# Minibinder design against a pecan histidine-containing phosphotransfer protein

The target is a histidine-containing phosphotransfer protein from pecan, *Carya illinoinensis*. Proteins of this family relay phosphoryl groups in plant signaling. The binder is a 70-residue minibinder with four strands and a helix. Every structure and every effect on binding described here is computed, by a model that predicts the complex and scores its interface; nothing is measured.

Target sequence: MDVNSLAQQIASVKKSLFDEQILNDEFSLVEEIFTPYFVETIIIVYFDDSSKYIDIIEQALMEEAPLDLAKLDEFLNLLKRCSRFGAQRLPIEIDKVLECCNANDKEGSKAAFQMVKEEYTTLKDRLDAYIELTHRAQIAGLSKRSSAGGSSTI

Starting design: QEARRRLIWEEEFINVRGDLVYIYLIEDGDTTYFIVKDDDGDVLFVWETLGDEESVRRRFRYLLRRLEEQ

A model of the two together, with the target as the first chain:
Amino acid sequence: MDVNSLAQQIASVKKSLFDEQILNDEFSLVEEIFTPYFVETIIIVYFDDSSKYIDIIEQALMEEAPLDLAKLDEFLNLLKRCSRFGAQRLPIEIDKVLECCNANDKEGSKAAFQMVKEEYTTLKDRLDAYIELTHRAQIAGLSKRSSAGGSSTI
Amino acid sequence: QEARRRLIWEEEFINVRGDLVYIYLIEDGDTTYFIVKDDDGDVLFVWETLGDEESVRRRFRYLLRRLEEQ
Repeated sequence: MDVNSLAQQIASVKKSLFDEQILNDEFSLVEEIFTPYFVETIIIVYFDDSSKYIDIIEQALMEEAPLDLAKLDEFLNLLKRCSRFGAQRLPIEIDKVLECCNANDKEGSKAAFQMVKEEYTTLKDRLDAYIELTHRAQIAGLSKRSSAGGSSTI
Repeated sequence: QEARRRLIWEEEFINVRGDLVYIYLIEDGDTTYFIVKDDDGDVLFVWETLGDEESVRRRFRYLLRRLEEQ
């Protein structure tokens, strides 16, 4: 795949991520600060961390015991805070789980957490695709990279 | 909050736009913060992770090396 085709795909995918409000302008700031390799690494570390938090929250919700509010509050807020690289929809859904937990509504908490998992899966699938494209573009253009030009190079 | 926060690492870099930025790695209990500020002191980016100091310091050094690849 050539460099120009990759650049067009990256721009198109990124535009869709913002148009669908999966990402917000915080992600643009991250990309303005850092190289593509660094952005890729942040996202990889995020999904490694957040997958553990998702598992902990789900297990706590599925136990037959009353809600462990301290554990749920800790890990839901941690999941929300680690999403600050630019996730837009996901923190909103996390807040809905927190509201249900604070109301001691176990079935509501489970239902709201299902929406968190759906948004998380969407975010992961979409970012995996975006990062794959940016990774390939970075590899293809490393020796020729200039931030100024970009027409026949990345 | 008392002196529970520890500065693990501090570094300055030139970002992809050519601007000077300052990167801090700060431990606060079981949480470590990766903070980027501009030269006016405004926070540009905050990211947090869990892990012991040794693990986070290894990941942070790895991330810093990635910044040198422009």

The site lies mostly on target helices, with Phe34 and Thr35 in a loop. Its nonpolar part includes Val30, Ile33, Phe34, Phe38, Ile42 and Val45. Around this are acidic residues, among them Glu31, Glu32, Glu40, Asp49 and Glu74, and a basic one, Arg81. Tyr37, Tyr46 and Tyr53 offer both aromatic surface and a hydroxyl. Each mutant below is compared with the working design, which at first is the starting design.

## 1. Binder positions 45 and 63

This mutant combines phenylalanine 45 to tyrosine with leucine 63 to glutamate. In the working design, Phe45 on strand 4 sits against target Val30, Phe34 and Phe85, while Leu63 on the helix covers target Phe38 and Thr41.

Predicted binding is reduced, and the working design stays as it was. The model no longer places either new side chain reliably, so no new contacts can be described. A likely factor is that both mutations bring polarity, and glutamate a charge, to nonpolar contacts; their separate shares are unknown.

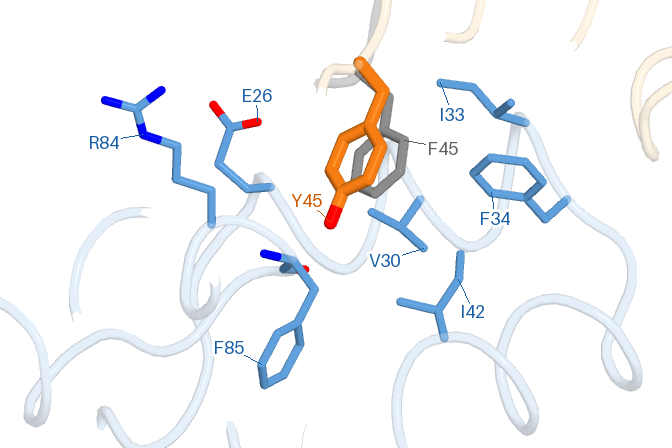
Close-up of phenylalanine 45 to tyrosine, with the old side chain in gray, the new one in orange and target residues including Val30, Phe34 and Phe85 in blue. Dashes in these pictures mark polar contacts in a single prediction; only those that persist from model to model count as bonds in the text.

## 2. Binder positions 23, 45, 50 and 66

Four mutations come together: isoleucine 23 to leucine, phenylalanine 45 to methionine, leucine 50 to tyrosine and arginine 66 to aspartate. Ile23 makes only slight contact with target Phe34, and Phe45 fills the same nonpolar patch as before. Leu50, in a loop, rests on target Tyr53, and Arg66 on the helix lies against target Tyr37.

The mutant is inferior by the score, so the working design is kept. Its interface is not modelled with confidence. Aspartate reverses the charge at position 66, close to target Glu40, which may contribute, but the four effects cannot be separated.

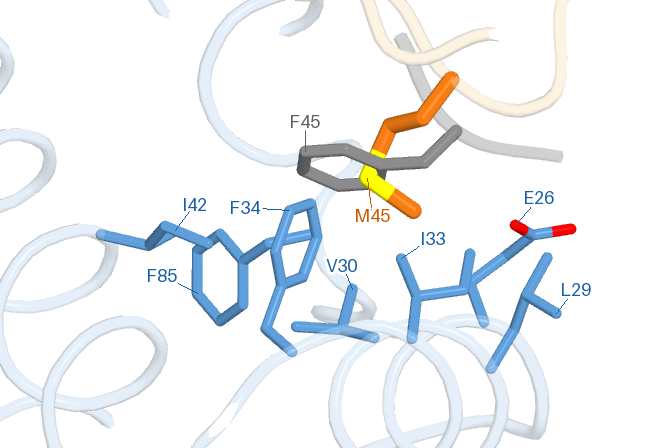
Close-up of phenylalanine 45 to methionine, with target Val30, Phe34, Ile42 and Phe85 among the residues drawn.

## 3. Binder position 49

The single mutation is threonine 49 to serine. Thr49, on strand 4, hydrogen-bonds to target Asp49.

The change is predicted to be damaging, and the working design is unchanged. Serine's contacts cannot be read from the uncertain model. Because serine keeps the hydroxyl and loses only a methyl group, that small nonpolar group may matter here, though the contacts alone do not prove it.

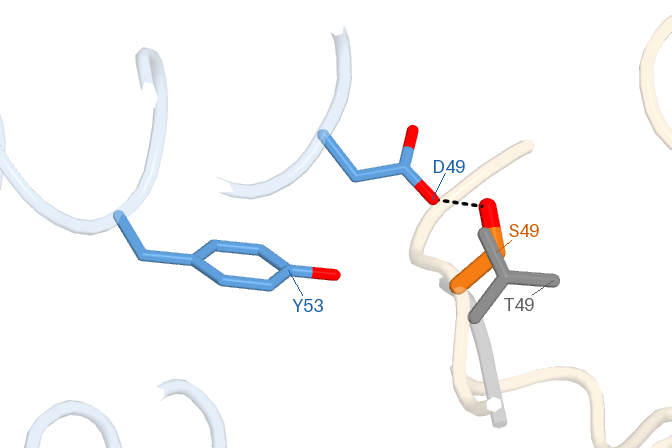
Close-up of threonine 49 to serine, with target Asp49 and Tyr53.

## 4. Binder positions 49 and 66

Here threonine 49 to lysine is paired with arginine 66 to leucine. Thr49 still holds its hydrogen bond to target Asp49, and Arg66 still lies along target Tyr37.

Predicted affinity is lower, and the working design stands. The model gives no dependable placement for Lys49 or Leu66. Lysine's positive charge might be expected to suit Asp49, so charge alone does not account for the result; the pair does not show which mutation is responsible.

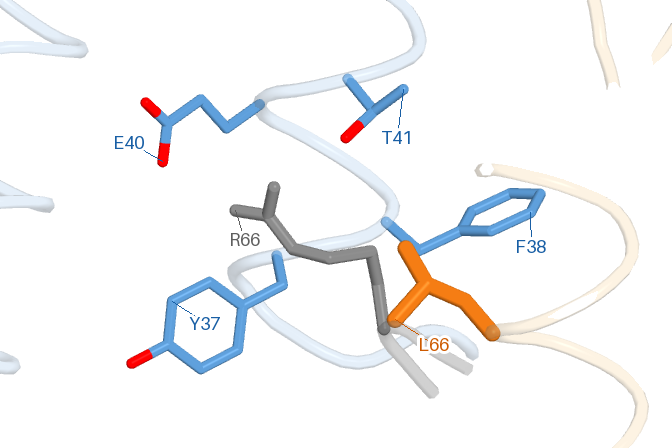
Close-up of arginine 66 to leucine, with target Tyr37, Phe38, Glu40 and Thr41.

## 5. Binder positions 17, 45, 64 and 69

The mutations are arginine 17 to phenylalanine, phenylalanine 45 to valine, leucine 64 to isoleucine and glutamate 69 to isoleucine. Arg17, in a loop, lies against target Glu32. Phe45 occupies its nonpolar patch, Leu64 grazes target Phe38, and Glu69 has no lasting contact with the target.

The combination is computed to be unfavorable and is not carried forward. Where the new side chains settle is unclear. Two losses are plausible contributors: the positive charge near Glu32 and the bulk of Phe45. Neither is isolated.

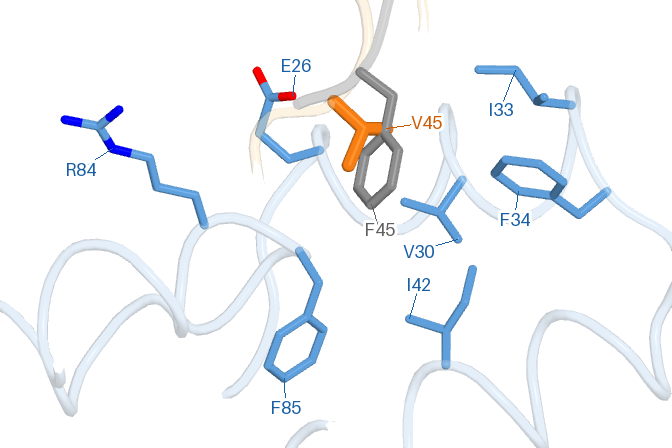
Close-up of phenylalanine 45 to valine, with target Val30, Ile33, Phe34 and Phe85 among the residues drawn.

## 6. Binder position 67

This mutant has one mutation, leucine 67 to isoleucine. Leu67, near the end of the helix, leans on target Phe38.

Predicted binding is essentially unchanged, and the working design keeps its leucine. Ile67 retains only a light touch on Phe38. The two side chains are nonpolar and equal in size, which probably explains why the swap is tolerated.

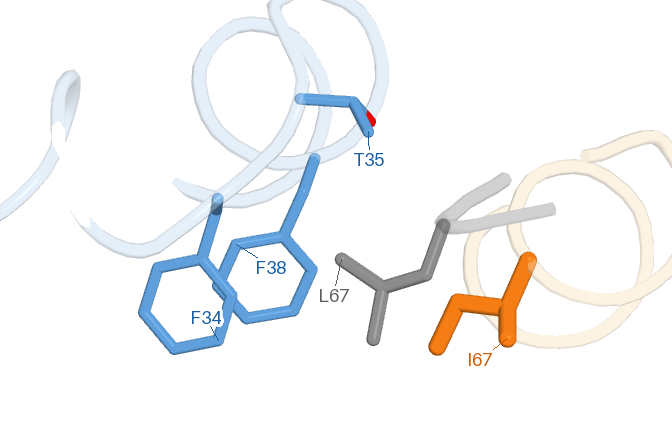
Close-up of leucine 67 to isoleucine, with target Phe34, Thr35 and Phe38.

## 7. Binder positions 45, 69 and 70

Phenylalanine 45 to tyrosine returns, now with glutamate 69 to serine and glutamine 70 to leucine. Phe45 contacts target Val30, Phe34 and Phe85. Glu69 makes no steady contact, and Gln70 only brushes target Thr35 and Gln138.

The mutant scores below the working design, which remains in place. The new contacts are not resolved with confidence. Of the three positions, only 45 is well buried against the target, so the added hydroxyl there is a reasonable suspect, but not an isolated one.

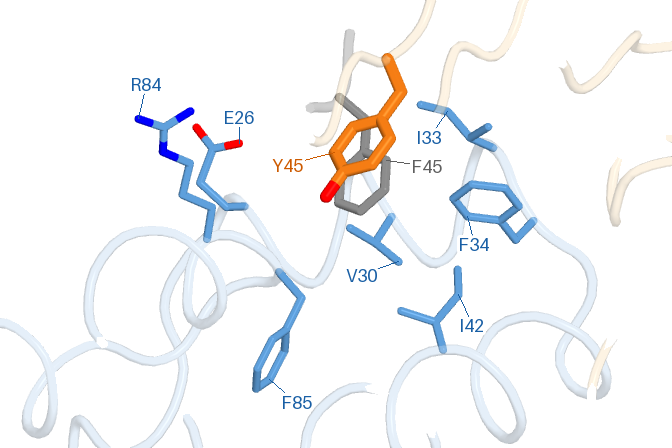
Close-up of phenylalanine 45 to tyrosine, with target Val30, Phe34, Ile42 and Phe85 among the residues drawn.

## 8. Binder position 63

Leucine 63 to tryptophan is tested alone. Leu63 covers target Phe38 and Thr41 from the helix.

By the score, the mutant is inferior, and Leu63 stays. No trustworthy position emerges for Trp63. Tryptophan is nonpolar enough for this surface but much larger than leucine, so the likely problem is lack of room.

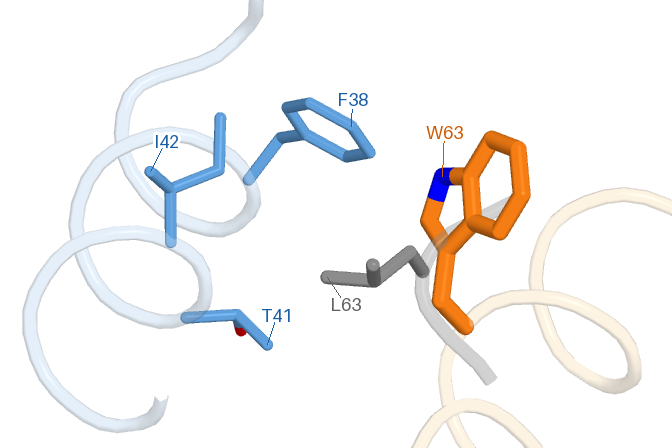
Close-up of leucine 63 to tryptophan, with the variant laid onto the earlier design's pose and target Phe38, Thr41 and Ile42 drawn.

## 9. Binder positions 44, 45, 46 and 48

Four mutations fall on strand 4: leucine 44 to methionine, phenylalanine 45 to alanine, valine 46 to tyrosine and glutamate 48 to glutamine. Leu44 lightly meets target Leu29 and Ile33, and Val46 lightly meets target Arg84. Phe45 sits in the nonpolar patch, and Glu48 forms a salt bridge with target Arg81.

Together they are predicted to be damaging, so the working design does not change. The altered strand cannot be placed confidently. Alanine removes most of the bulk at 45 and glutamine removes the charge that pairs with Arg81; either loss could contribute.

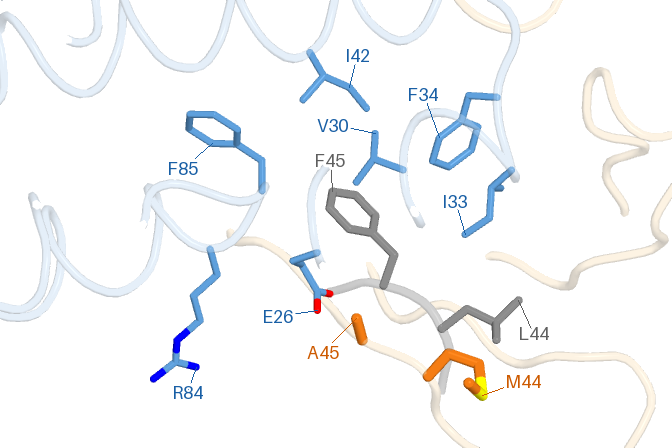
Close-up of phenylalanine 45 to alanine and leucine 44 to methionine, laid onto the earlier design's pose, with target Val30, Ile33, Phe34 and Phe85 among the residues drawn.

## 10. Binder positions 34, 50 and 59

The mutations are phenylalanine 34 to histidine, leucine 50 to alanine and arginine 59 to histidine. The binder's Phe34, on strand 3, contacts target Phe34 and Phe38. Leu50 rests on target Tyr53, and Arg59 forms a salt bridge with target Asp49.

Predicted binding is reduced, and all three original residues are kept. The model leaves the new contacts undefined. The set replaces two nonpolar side chains with a more polar and a smaller one, and weakens a positive charge facing Asp49, so several causes are possible.

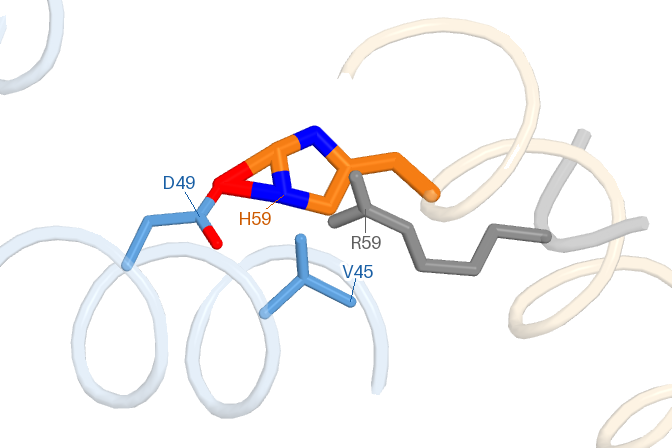
Close-up of arginine 59 to histidine, with target Val45 and Asp49.

## 11. Binder position 47

Tryptophan 47 to tyrosine is the only mutation. Trp47, on strand 4, lies against target Val45.

The mutation is predicted to be strongly advantageous, and the mutant becomes the working design. Tyr47 keeps Val45, adds target Tyr46 and Cys82, and hydrogen-bonds to target Asp49. Elsewhere, the binder's Phe34 reaches target Ile42, and Glu48 gains contact with target Leu78 while losing some with Arg81. The likely advantage is a side chain that stays aromatic yet offers a hydroxyl to an acidic neighbor.

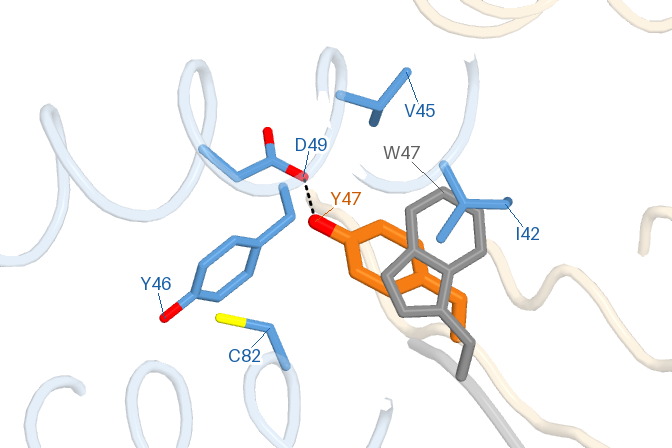
Close-up of tryptophan 47 to tyrosine, with target Ile42, Val45, Tyr46, Asp49 and Cys82.

## 12. Binder position 34

Phenylalanine 34 to asparagine is made alone. In the new working design, the binder's Phe34 sits against target Phe34 and Ile42.

Predicted affinity is much lower, and the working design keeps phenylalanine. Asn34 has no reliably modelled contacts. A polar amide is a poor match for these nonpolar neighbors, which probably accounts for the large drop.

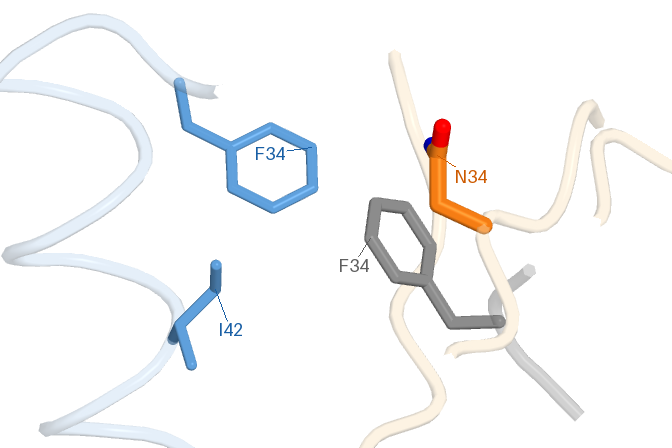
Close-up of phenylalanine 34 to asparagine, with target Phe34 and Ile42.

## 13. Binder positions 13 and 16

This mutant joins phenylalanine 13 to methionine with valine 16 to lysine. Phe13, on strand 1, contacts target Phe34 and Phe38; Val16, in a loop, contacts target Glu32 and Thr35.

The pair is superior by the score and is carried forward. Met13 only lightly meets target Ile33 and Phe34, whereas the Lys16 side chain hydrogen-bonds to the backbone of target Glu31 and lies against target Phe34. The binder's Phe34 shifts its contact from target Phe34 to target Phe38. A positive side chain plausibly suits the acidic stretch at Glu31 and Glu32, but the pair does not isolate lysine's effect.

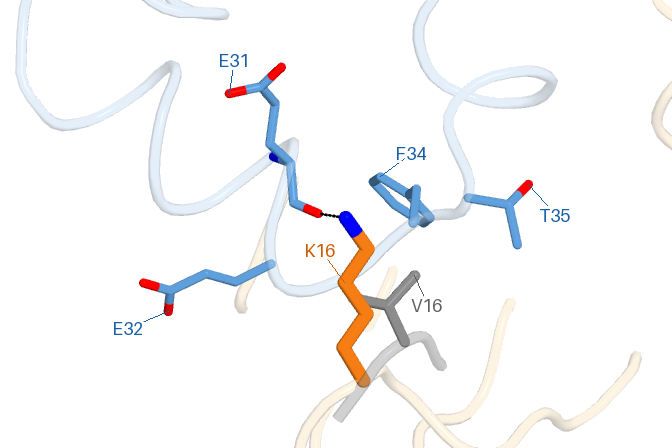
Close-up of valine 16 to lysine, with target Glu31, Glu32, Phe34 and Thr35.

## 14. Binder positions 34, 67 and 69

The mutations are phenylalanine 34 to leucine, leucine 67 to glutamine and glutamate 69 to alanine. The binder's Phe34 now contacts target Phe38, while Leu67 and Glu69 have no steady partner on the target.

Predicted binding is improved, and all three mutations enter the working design. Leu34 makes only light contact with target Phe38 and Ile42, and positions 67 and 69 still lack steady contacts. Lys16 gains a backbone-to-backbone hydrogen bond with target Ile33 and contact with Thr35, but Phe45 loses target Phe85 and Arg59 loses a salt bridge with target Asp48. These mixed changes do not clearly explain the gain.

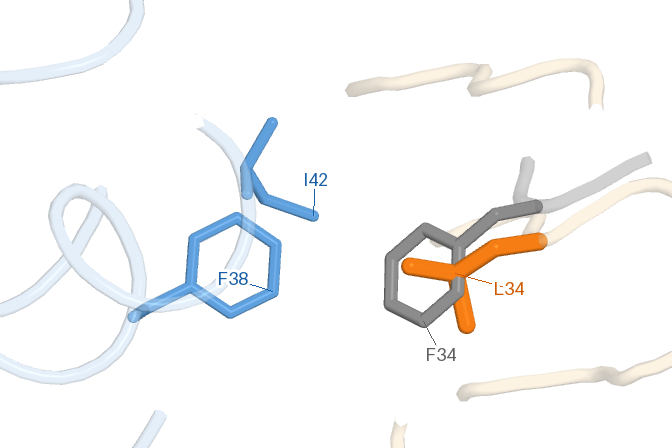
Close-up of phenylalanine 34 to leucine, with target Phe38 and Ile42.

## 15. Binder positions 15, 21, 31 and 63

Four mutations are combined: asparagine 15 to glycine, valine 21 to leucine, threonine 31 to arginine and leucine 63 to methionine. Asn15 contacts target Ile33, Val21 grazes target Ile154, and Thr31 has no steady contact. Leu63 covers target Tyr37, Phe38 and Thr41.

The set is computed to be favorable and becomes part of the working design. Gly15 keeps a light touch on Ile33 and Thr35, Leu21 reaches target Phe34, and Met63 retains all three of its predecessor's contacts. Arg31 forms a salt bridge with target Glu74, although target Arg81 is uncomfortably close. The backbone of Leu50 also gains a hydrogen bond to target Tyr53, while Arg17 and Arg59 lose salt bridges with target Glu32 and Asp49. The new charge pairing and nonpolar contact may outweigh those losses, but no single mutation can take the credit.

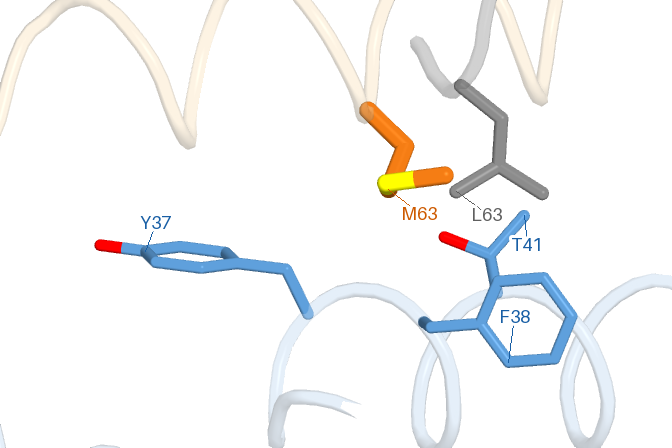
Close-up of leucine 63 to methionine, with target Tyr37, Phe38 and Thr41.

## 16. Binder positions 17, 21, 49 and 60

The mutations are arginine 17 to lysine, leucine 21 to valine, threonine 49 to arginine and phenylalanine 60 to alanine. Arg17 now has only slight contact with target Glu32, and Leu21 sits against target Phe34. Thr49 hydrogen-bonds to target Asp49, and Phe60 on the helix covers target Phe38, Thr41 and Ile42.

Predicted binding falls sharply, and the working design is retained. The mutant's contacts are not modelled with confidence. Losing the large nonpolar side chain at 60 is a plausible contributor, but the other changes are not ruled out.

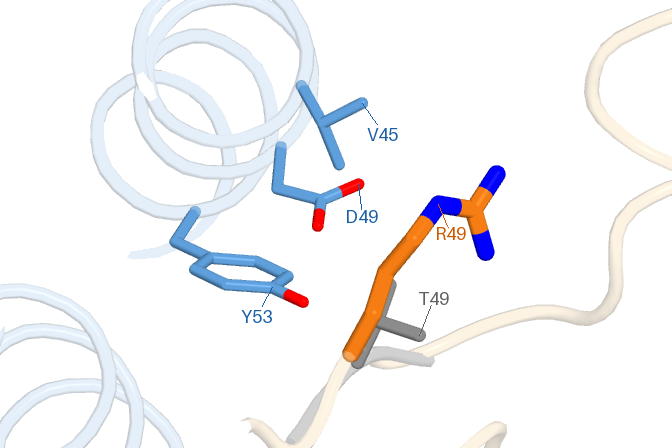
Close-up of threonine 49 to arginine, laid onto the earlier design's pose, with target Val45, Asp49 and Tyr53.

## The final design

The best design overall is the working design from mutant 15. Its predicted binding is far better than that of the starting design, and its interface is modelled with confidence.

Final design: QEARRRLIWEEEMIGKRGDLLYIYLIEDGDRTYLIVKDDDGDVLFVYETLGDEESVRRRFRYMLRRQEAQ

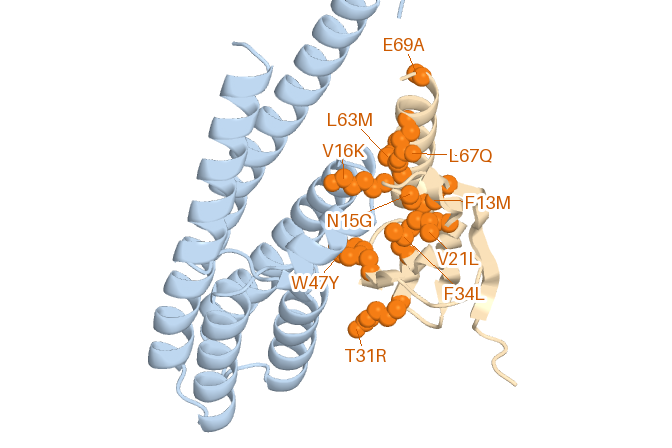
The whole final complex, with the target in pale blue, the binder in pale orange and side chains that differ from the start as orange spheres.

## What this target wants from a binder

The predictions favor a nonpolar core facing target Val30, Phe34, Phe38 and Ile42. Binder Phe45 is central to it: tyrosine, methionine, valine and alanine all appear in weaker mutants, though never alone. Position 34 also favors a nonpolar side chain. Asparagine alone is strongly unfavorable, while leucine is part of an improved set. At 63, methionine fits within an improved set, tryptophan alone is unfavorable, and glutamate appears only in a weaker pair. Phe60 and Leu50 are best kept nonpolar and sizeable, with the caution that their replacements were always tested in groups.

Around the core, matching polarity matters. Tyrosine at 47 has the clearest support, combining aromatic contact with a hydrogen bond to target Asp49. Threonine at 49 is worth keeping, since even serine alone is unfavorable. Lysine at 16 and arginine at 31 suit nearby acidic residues, and Glu48 pairs with target Arg81, but none of these effects is isolated. Arg66, beside target Tyr37 and Glu40, is also best left in place on the same cautious footing.

Position 67 is more forgiving: isoleucine changes little, and glutamine is accepted in an improved set. What the predictions advise against is polar groups in the nonpolar core, excess bulk at 63, and the assumption that an opposite charge always helps, since neither lysine nor arginine at 49 appears in a better mutant despite target Asp49 nearby.